Editing a nanobody against barstar

The starting design is a nanobody that sits across a mostly helical face of barstar, an inhibitor of the ribonuclease barnase, here from Roseobacteraceae. Every structure described is computed, and the effect of each edit is inferred from a model's assessment of the interface rather than measured.

The target sequence: MKSLRIDVSDCKYVDDVYGRLLAILDAPEWHGHNLDALWDSITSDINGLLPPYCIEVVGYKDVPEPVSALLSRIKAVFEEAQKDENIRVQLRFG

The starting nanobody: QVQLVESGGGLVQAGGSLRLSCAASGSPLSIYDVGWYRQAPGKQRELVAAIFIKGRTIYADSVKGRFTLSRDNAKNTVYLQMNSLKPEDTAVYYCNVEAREGYWGQGTQVTVSS

Folding the sequences together gives this model.
């Protein structure tokens, strides 16, 4: 299983978070900054990073509320995707 | 700028129902992912449910099957229908849109008595 790490400690805005996540996923340039796009890309094989993988998020404890709220939503997206045992994607908070 | 106003909270007995509303002004809610969060005294704010731009919904495990989130774009409002309420659902409920600066409402209190 591939294990990757993103540090969000200096993120101020939601686009900062999407930028880091999409970079680690090796997402297409046209990937939107929204949860529908994230759901579609992690549940189908359109990103350069293919399952199985685990992404560890660090530096999240002191981020501004827009970032914290988004991280909660992203966590829930990955948790929902994991319910399909054929979609082996994990996101953890370290 | 978007402004959010939560309403519909109150006191209800366990097993009862409430419908929360999150009404927006200044921008259409249809262009945002919208989330409901709650915070009980002494606890951290937690995600309850979110509705995506295209209408996909996700729920915290603790509320699945009991809460339903919906969006009425004509009224620029998101609703959280809460059924089979339990004392542990007691909290201040907030709505939030995923926007550059993050917009929150002031919250609405939900109290579930046993």
């Amino acid at each position: 299983m591939k294990s990757l790490r993103i540090d969000v400690s200096d993120c101020k805005y939601v686009d900062d978070v999407y930028g880091r996540l999409l970079a680690i996923l090796d997402a297409p340039e046209w990937h939107g900054h929204n949860l529908d796009a994230l759901w579609d890309s992690i549940t189908s094989d359109i990103n350069g990073l293919l399952p199985p993988y685990c992404i560890e998020v660090v530096g999240y404890k002191d981020v501004p509320e827009p970032v914290s709220a988004l991280l909660s939503r992203i966590k829930a997206v990955f948790e929902e995707a994991q319910k399909d045992e054929n979609i082996r994607v994990q996101l953890r908070f370290g | 700028q978007v402004q959010l106003v939560e309403s519909g909270g109150g006191l209800v007995q366990a097993g009862g129902s409430l419908r929360l509303s999150c009404a927006a002004s200044g921008s259409p809610l249809s262009i945002y992912d919208v989330g409901w969060y709650r915070q009980a005294p002494g606890k951290q704010r937690e995600l309850v449910a979110a509705i995506f731009i295209k209408g996909r919904t996700i729920y915290a495990d603790s509320v699945k099957g009991r809460f339903t989130l919906s969006r009425d774009n004509a009224k620029n409002t998101v609703y959280l229908q809460m059924n089979s309420l339990k004392p542990e659902d007691t909290a201040v409920y907030y709505c939030n849109v995923e926007a550059r600066e993050g917009y929150w409402g002031q919250g609405t209190q939900v109290t579930v008595s046993s």

Numbering runs sequentially along each chain, without an antibody scheme. The nanobody uses all three of its binding loops, the CDRs. CDR1 and CDR2 meet the target around L35 and D36, while CDR3 reaches target Y13, V14 and R73. The framework takes part too: binder Y37 and L47 lie along the helix carrying target A69, S72 and R73, and binder R45, D61 and K64 form salt bridges with target E65, K83 and E80, respectively. Each edit below is made to the nanobody, and each result is compared with the working design, the best one so far.

The first design makes the edit E101L in CDR3, and predicted binding is weaker. Both glutamate and leucine only graze target P66, so the greasier side chain finds little to bury itself against. Binder Y37 gains packing against target R73, and the contacts do not explain the decline. E101 stays.

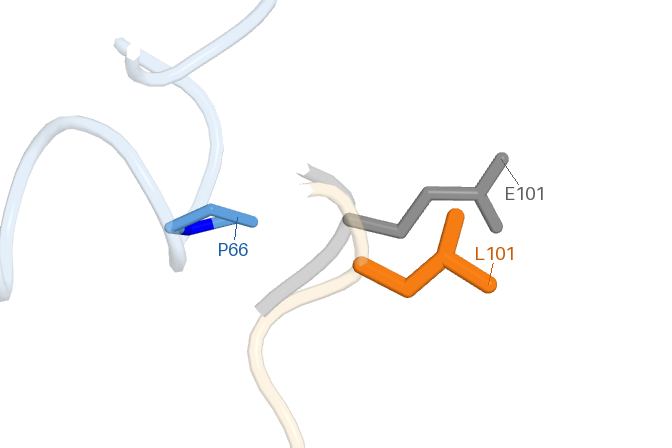
E101L beside target P66, with the old side chain in gray, the new one in orange and the target in blue. Throughout, dashed lines are the polar contacts of just the one model drawn; a bond that most other predictions lack is treated as absent in the text.

The next design combines F52V in CDR2 with A99M and E101D in CDR3. It is far less likely to bind, by the model, which can no longer place it reliably. Binder F52 rests on target L35, D36 and V77, while the other two positions hardly reach the target. Shrinking the ring to valine may leave a gap, but the three edits cannot be judged separately.

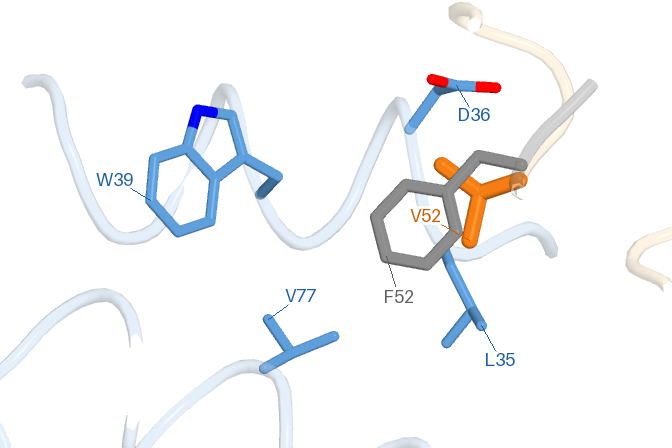
F52V laid onto the earlier pose, with target L35, D36, W39 and V77.

With E98K alone, predicted affinity falls sharply. The CDR3 glutamate lies against target V14, Y18 and L70 and hydrogen bonds to Y18. The lysine version has no dependable structure to inspect, but reversing the charge near target R73 plausibly replaces attraction with repulsion.

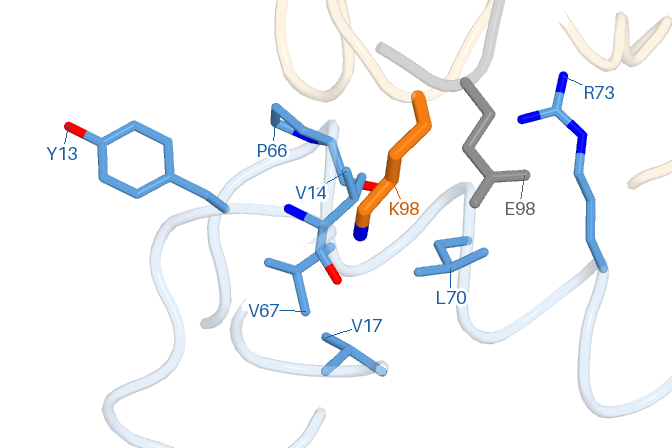
E98K laid onto the earlier pose, with target residues including V14, L70 and R73.

F52I, N96G and G102R together are strongly disfavored by the calculation, leaving the binding mode uncertain. Isoleucine keeps binder position 52 hydrophobic but lacks the flat ring. In CDR3, glycine removes the side chain through which N96 hydrogen bonds to target R73, and arginine adds bulk and charge near target P66. Any of these could contribute.

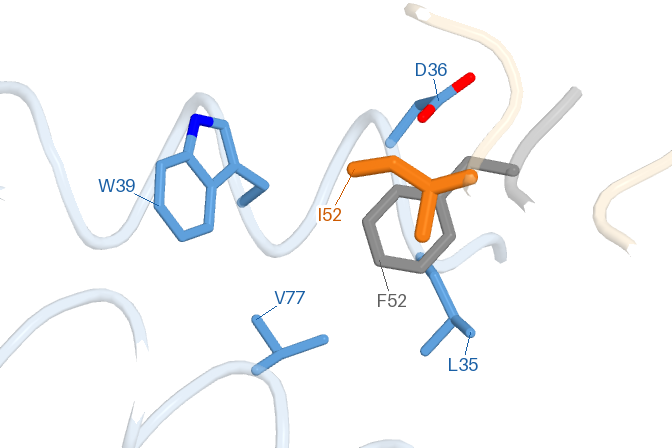
F52I among target L35, D36, W39 and V77.

D33E, in CDR1, is predicted to boost binding. The aspartate touches target L35 and hydrogen bonds to its backbone, despite the like charge of target D36 nearby. Glutamate, one carbon longer, keeps that arrangement, adds packing against target N34, and bonds through its own backbone to target R73. Elsewhere, binder A50 meets target R73, while binder E98 loses its contacts with target Y18. The extra reach seems to suit this site, and D33E enters the working design.

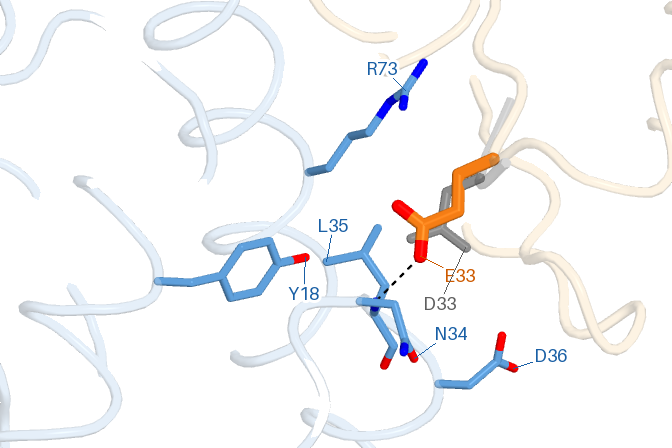
D33E with target Y18, N34, L35, D36 and R73.

Adding G35N, F52Y and R100N makes predicted binding much weaker, and no clear placement emerges. In the working design, G35 of CDR1 brushes target R73, and R100 of CDR3 lies against target Y13. The edits could crowd the first site, shorten the reach to the second, and push a hydroxyl toward the hydrophobic target residues L35 and V77. Their individual shares are unknown.

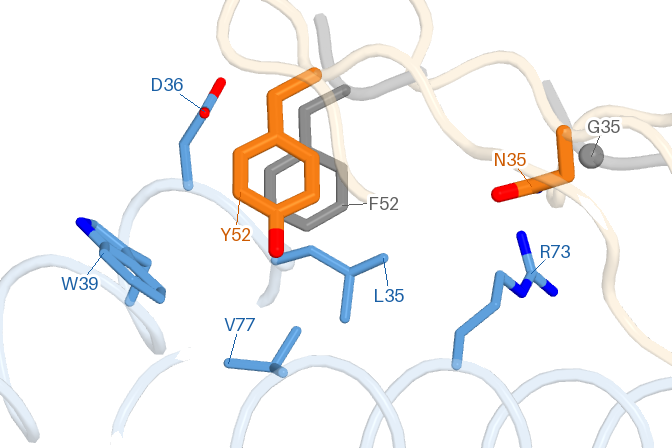
F52Y and G35N with target L35, D36, W39, R73 and V77.

A design carrying F52P, I53L and R100K is much less likely to bind, by the model, and its position on the target is unresolved. Proline removes the ring at binder position 52 and constrains the loop just where the backbones of binder I53 and K54 hydrogen bond to target D36. That makes it a reasonable suspect, though this design does not isolate it.

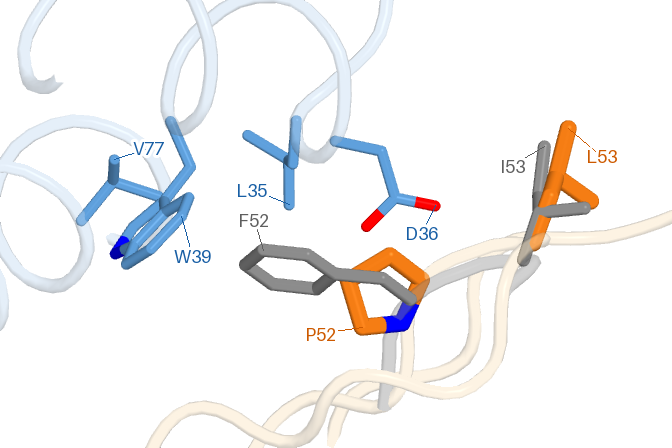
F52P and I53L with target L35, D36, W39 and V77.

The single CDR2 edit R56L is predicted to diminish binding greatly. Arginine lies against target W39, whose aromatic face suits a long side chain with a flat, polar end. Leucine yields no trustworthy complex, which suggests that hydrophobicity alone is not enough beside this tryptophan.

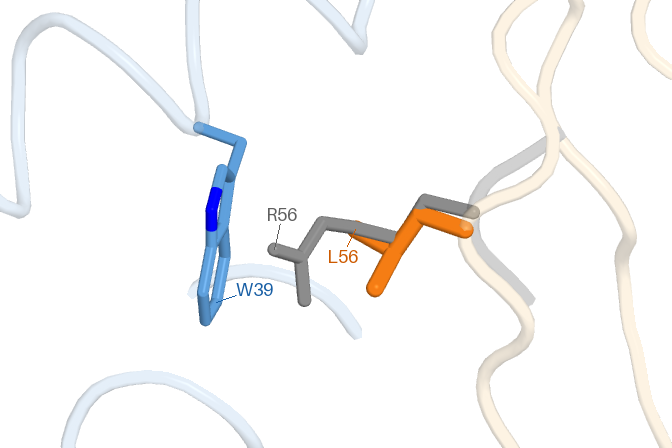
R56L beside target W39.

With V34I, R56Q and A99S, predicted affinity rises. Binder Q56 keeps the packing against target W39, perhaps because glutamine, like arginine and unlike leucine, ends in a flat, polar group. Binder I34 in CDR1 skims target R73 just as valine does, and binder S99 adds a faint touch on target P66 to the one on V14. These small changes do not reveal which edit helps, and all three join the working design.

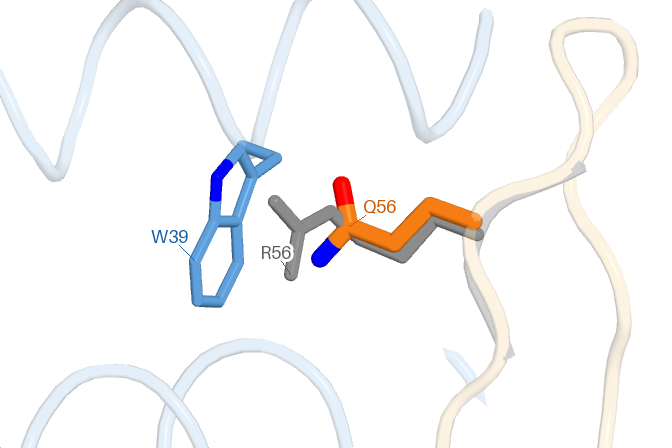
R56Q beside target W39.

G35S comes next, and the calculation strongly disfavors it. Binder G35 only just meets target R73, yet even a small serine leaves the model unsure where the nanobody sits. The lack of a side chain may be what matters, leaving room for the target's arginine among the surrounding binder residues.

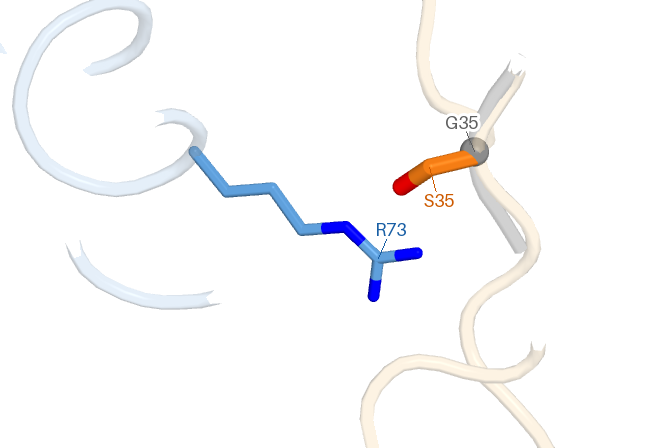
G35S laid onto the earlier pose, with target R73.

For I53V, predicted binding is far weaker, with no reliable geometry for the complex. Binder I53 hydrogen bonds to target D36 through its backbone, which valine could also do. The contacts do not explain why losing one carbon costs so much.

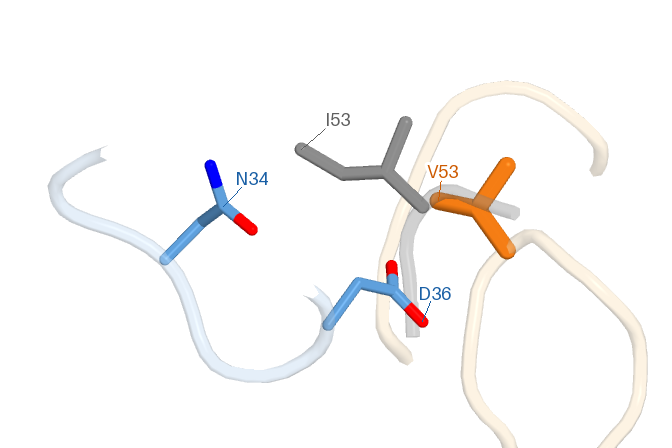
I53V with target N34 and D36.

Combining F52Y, S99L and G102F makes predicted affinity fall steeply, and the nanobody has no settled placement. Tyrosine again adds a hydroxyl to the ring that covers target L35 and V77, while two small CDR3 residues near target P66 become bulky. Either kind of change could spoil the fit.

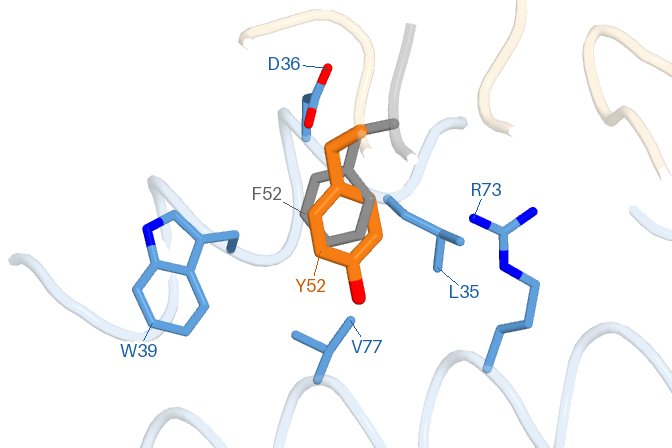
F52Y with target L35, D36, W39, R73 and V77.

E33D, F52P and S99R give a design that is far less likely to bind, by the model. It undoes the helpful lengthening at binder position 33, removes the F52 ring, and puts a large positive residue near target V14 and P66. The resulting complex is too uncertain to show which matters most.

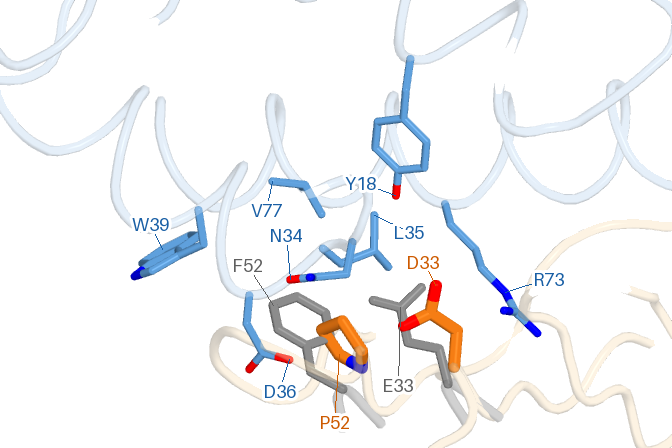
E33D and F52P laid onto the earlier pose, with target residues including N34, L35, D36 and V77.

The set E33T, G35F and G102V is heavily disfavored by the calculation, which finds no convincing way to dock it. Threonine probably lacks the glutamate's reach toward target N34 and L35, and valine adds bulk near target P66. Since serine alone is poorly tolerated at binder position 35, a phenylalanine there may well crowd target R73.

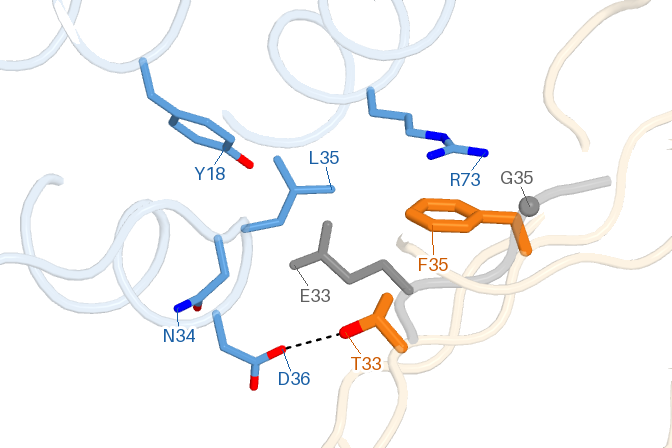
E33T and G35F with target Y18, N34, L35, D36 and R73.

K54I, in CDR2, is predicted to diminish binding severely. The lysine lies against target D36 and hydrogen bonds to it through the backbone. Isoleucine removes a positive charge beside that acid, and its branching may disturb the loop. Both explanations are inferences, as the variant cannot be placed with confidence.

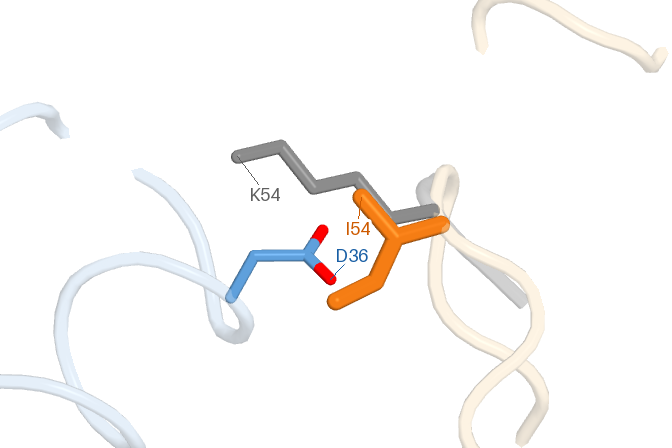
K54I laid onto the earlier pose, with target D36.

With N96Y, at the base of CDR3, predicted binding is stronger. Asparagine hydrogen bonds to target R73 through both side chain and backbone, and tyrosine trades those bonds for packing against target A69 and R73. Binder Y37 also gains a hydrogen bond to target S72, while binder W104 loses packing against target E65. A broad ring against this helix appears to be worth more than the bonds it replaces, and N96Y is carried forward.

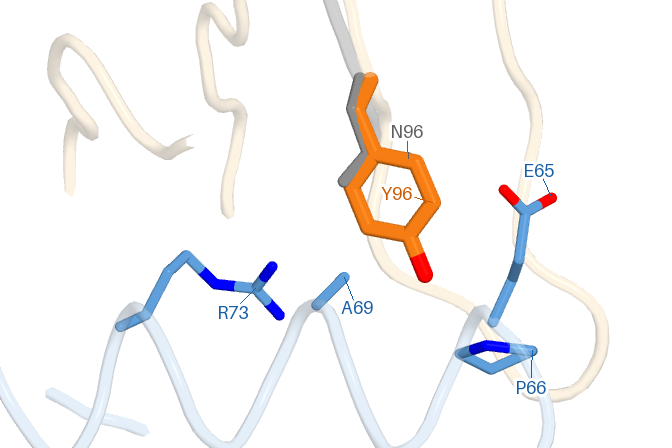
N96Y with target E65, P66, A69 and R73.

I53L on its own leaves predicted affinity about the same. Leucine preserves the backbone hydrogen bond to target D36 and adds packing against target N34, without a clear benefit, so the working design keeps I53. This tolerance suggests that leucine is not the main problem in the earlier combination with F52P and R100K, although the surrounding sequence differs.

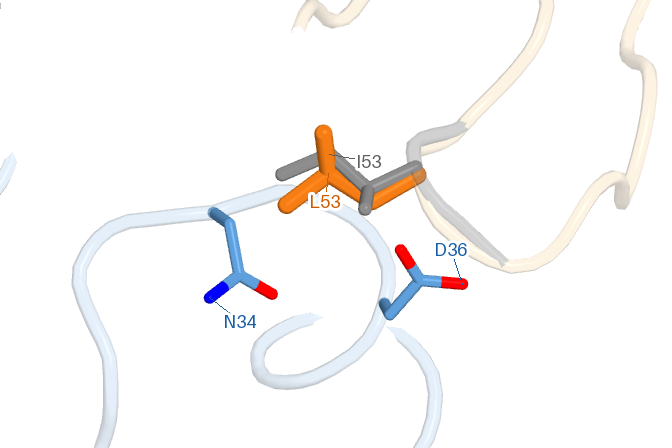
I53L with target N34 and D36.

The best design overall carries D33E, V34I, R56Q, N96Y and A99S. Its predicted binding is far stronger than that of the start, and the model is confident of its interface.

The final nanobody: QVQLVESGGGLVQAGGSLRLSCAASGSPLSIYEIGWYRQAPGKQRELVAAIFIKGQTIYADSVKGRFTLSRDNAKNTVYLQMNSLKPEDTAVYYCYVESREGYWGQGTQVTVSS

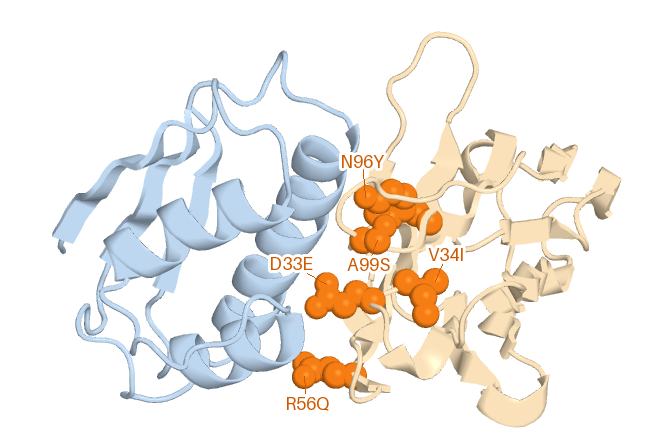
The final complex, with the target in pale blue, the binder in pale orange and the side chains that differ from the start as orange spheres.

The predictions favor a binder that surrounds target R73 and leaves it room. In the final design, binder L47, A50 and Y96 pack against this arginine, Y37 hydrogen bonds to it, and E98 forms a salt bridge with it. The preferred pattern on the binder is an aromatic ring at 96, an acid at 98 and glycine at 35. Framework salt bridges from binder R45, D61 and K64 extend the interface, though no edit tests them.

Around target N34, L35, D36 and W39, the predictions favor glutamate over aspartate at binder position 33, isoleucine or leucine at 53, lysine at 54, and a long polar side chain such as glutamine or arginine at 56. Binder F52 looks worth keeping against target L35 and V77: every design that replaces it fares far worse, although each also carries other edits.

The edits to avoid, by the model, are reversing the charge at binder position 98, adding even a small side chain at 35, shortening 53 to valine, and swapping the polar residues at 54 or 56 for branched hydrophobic ones.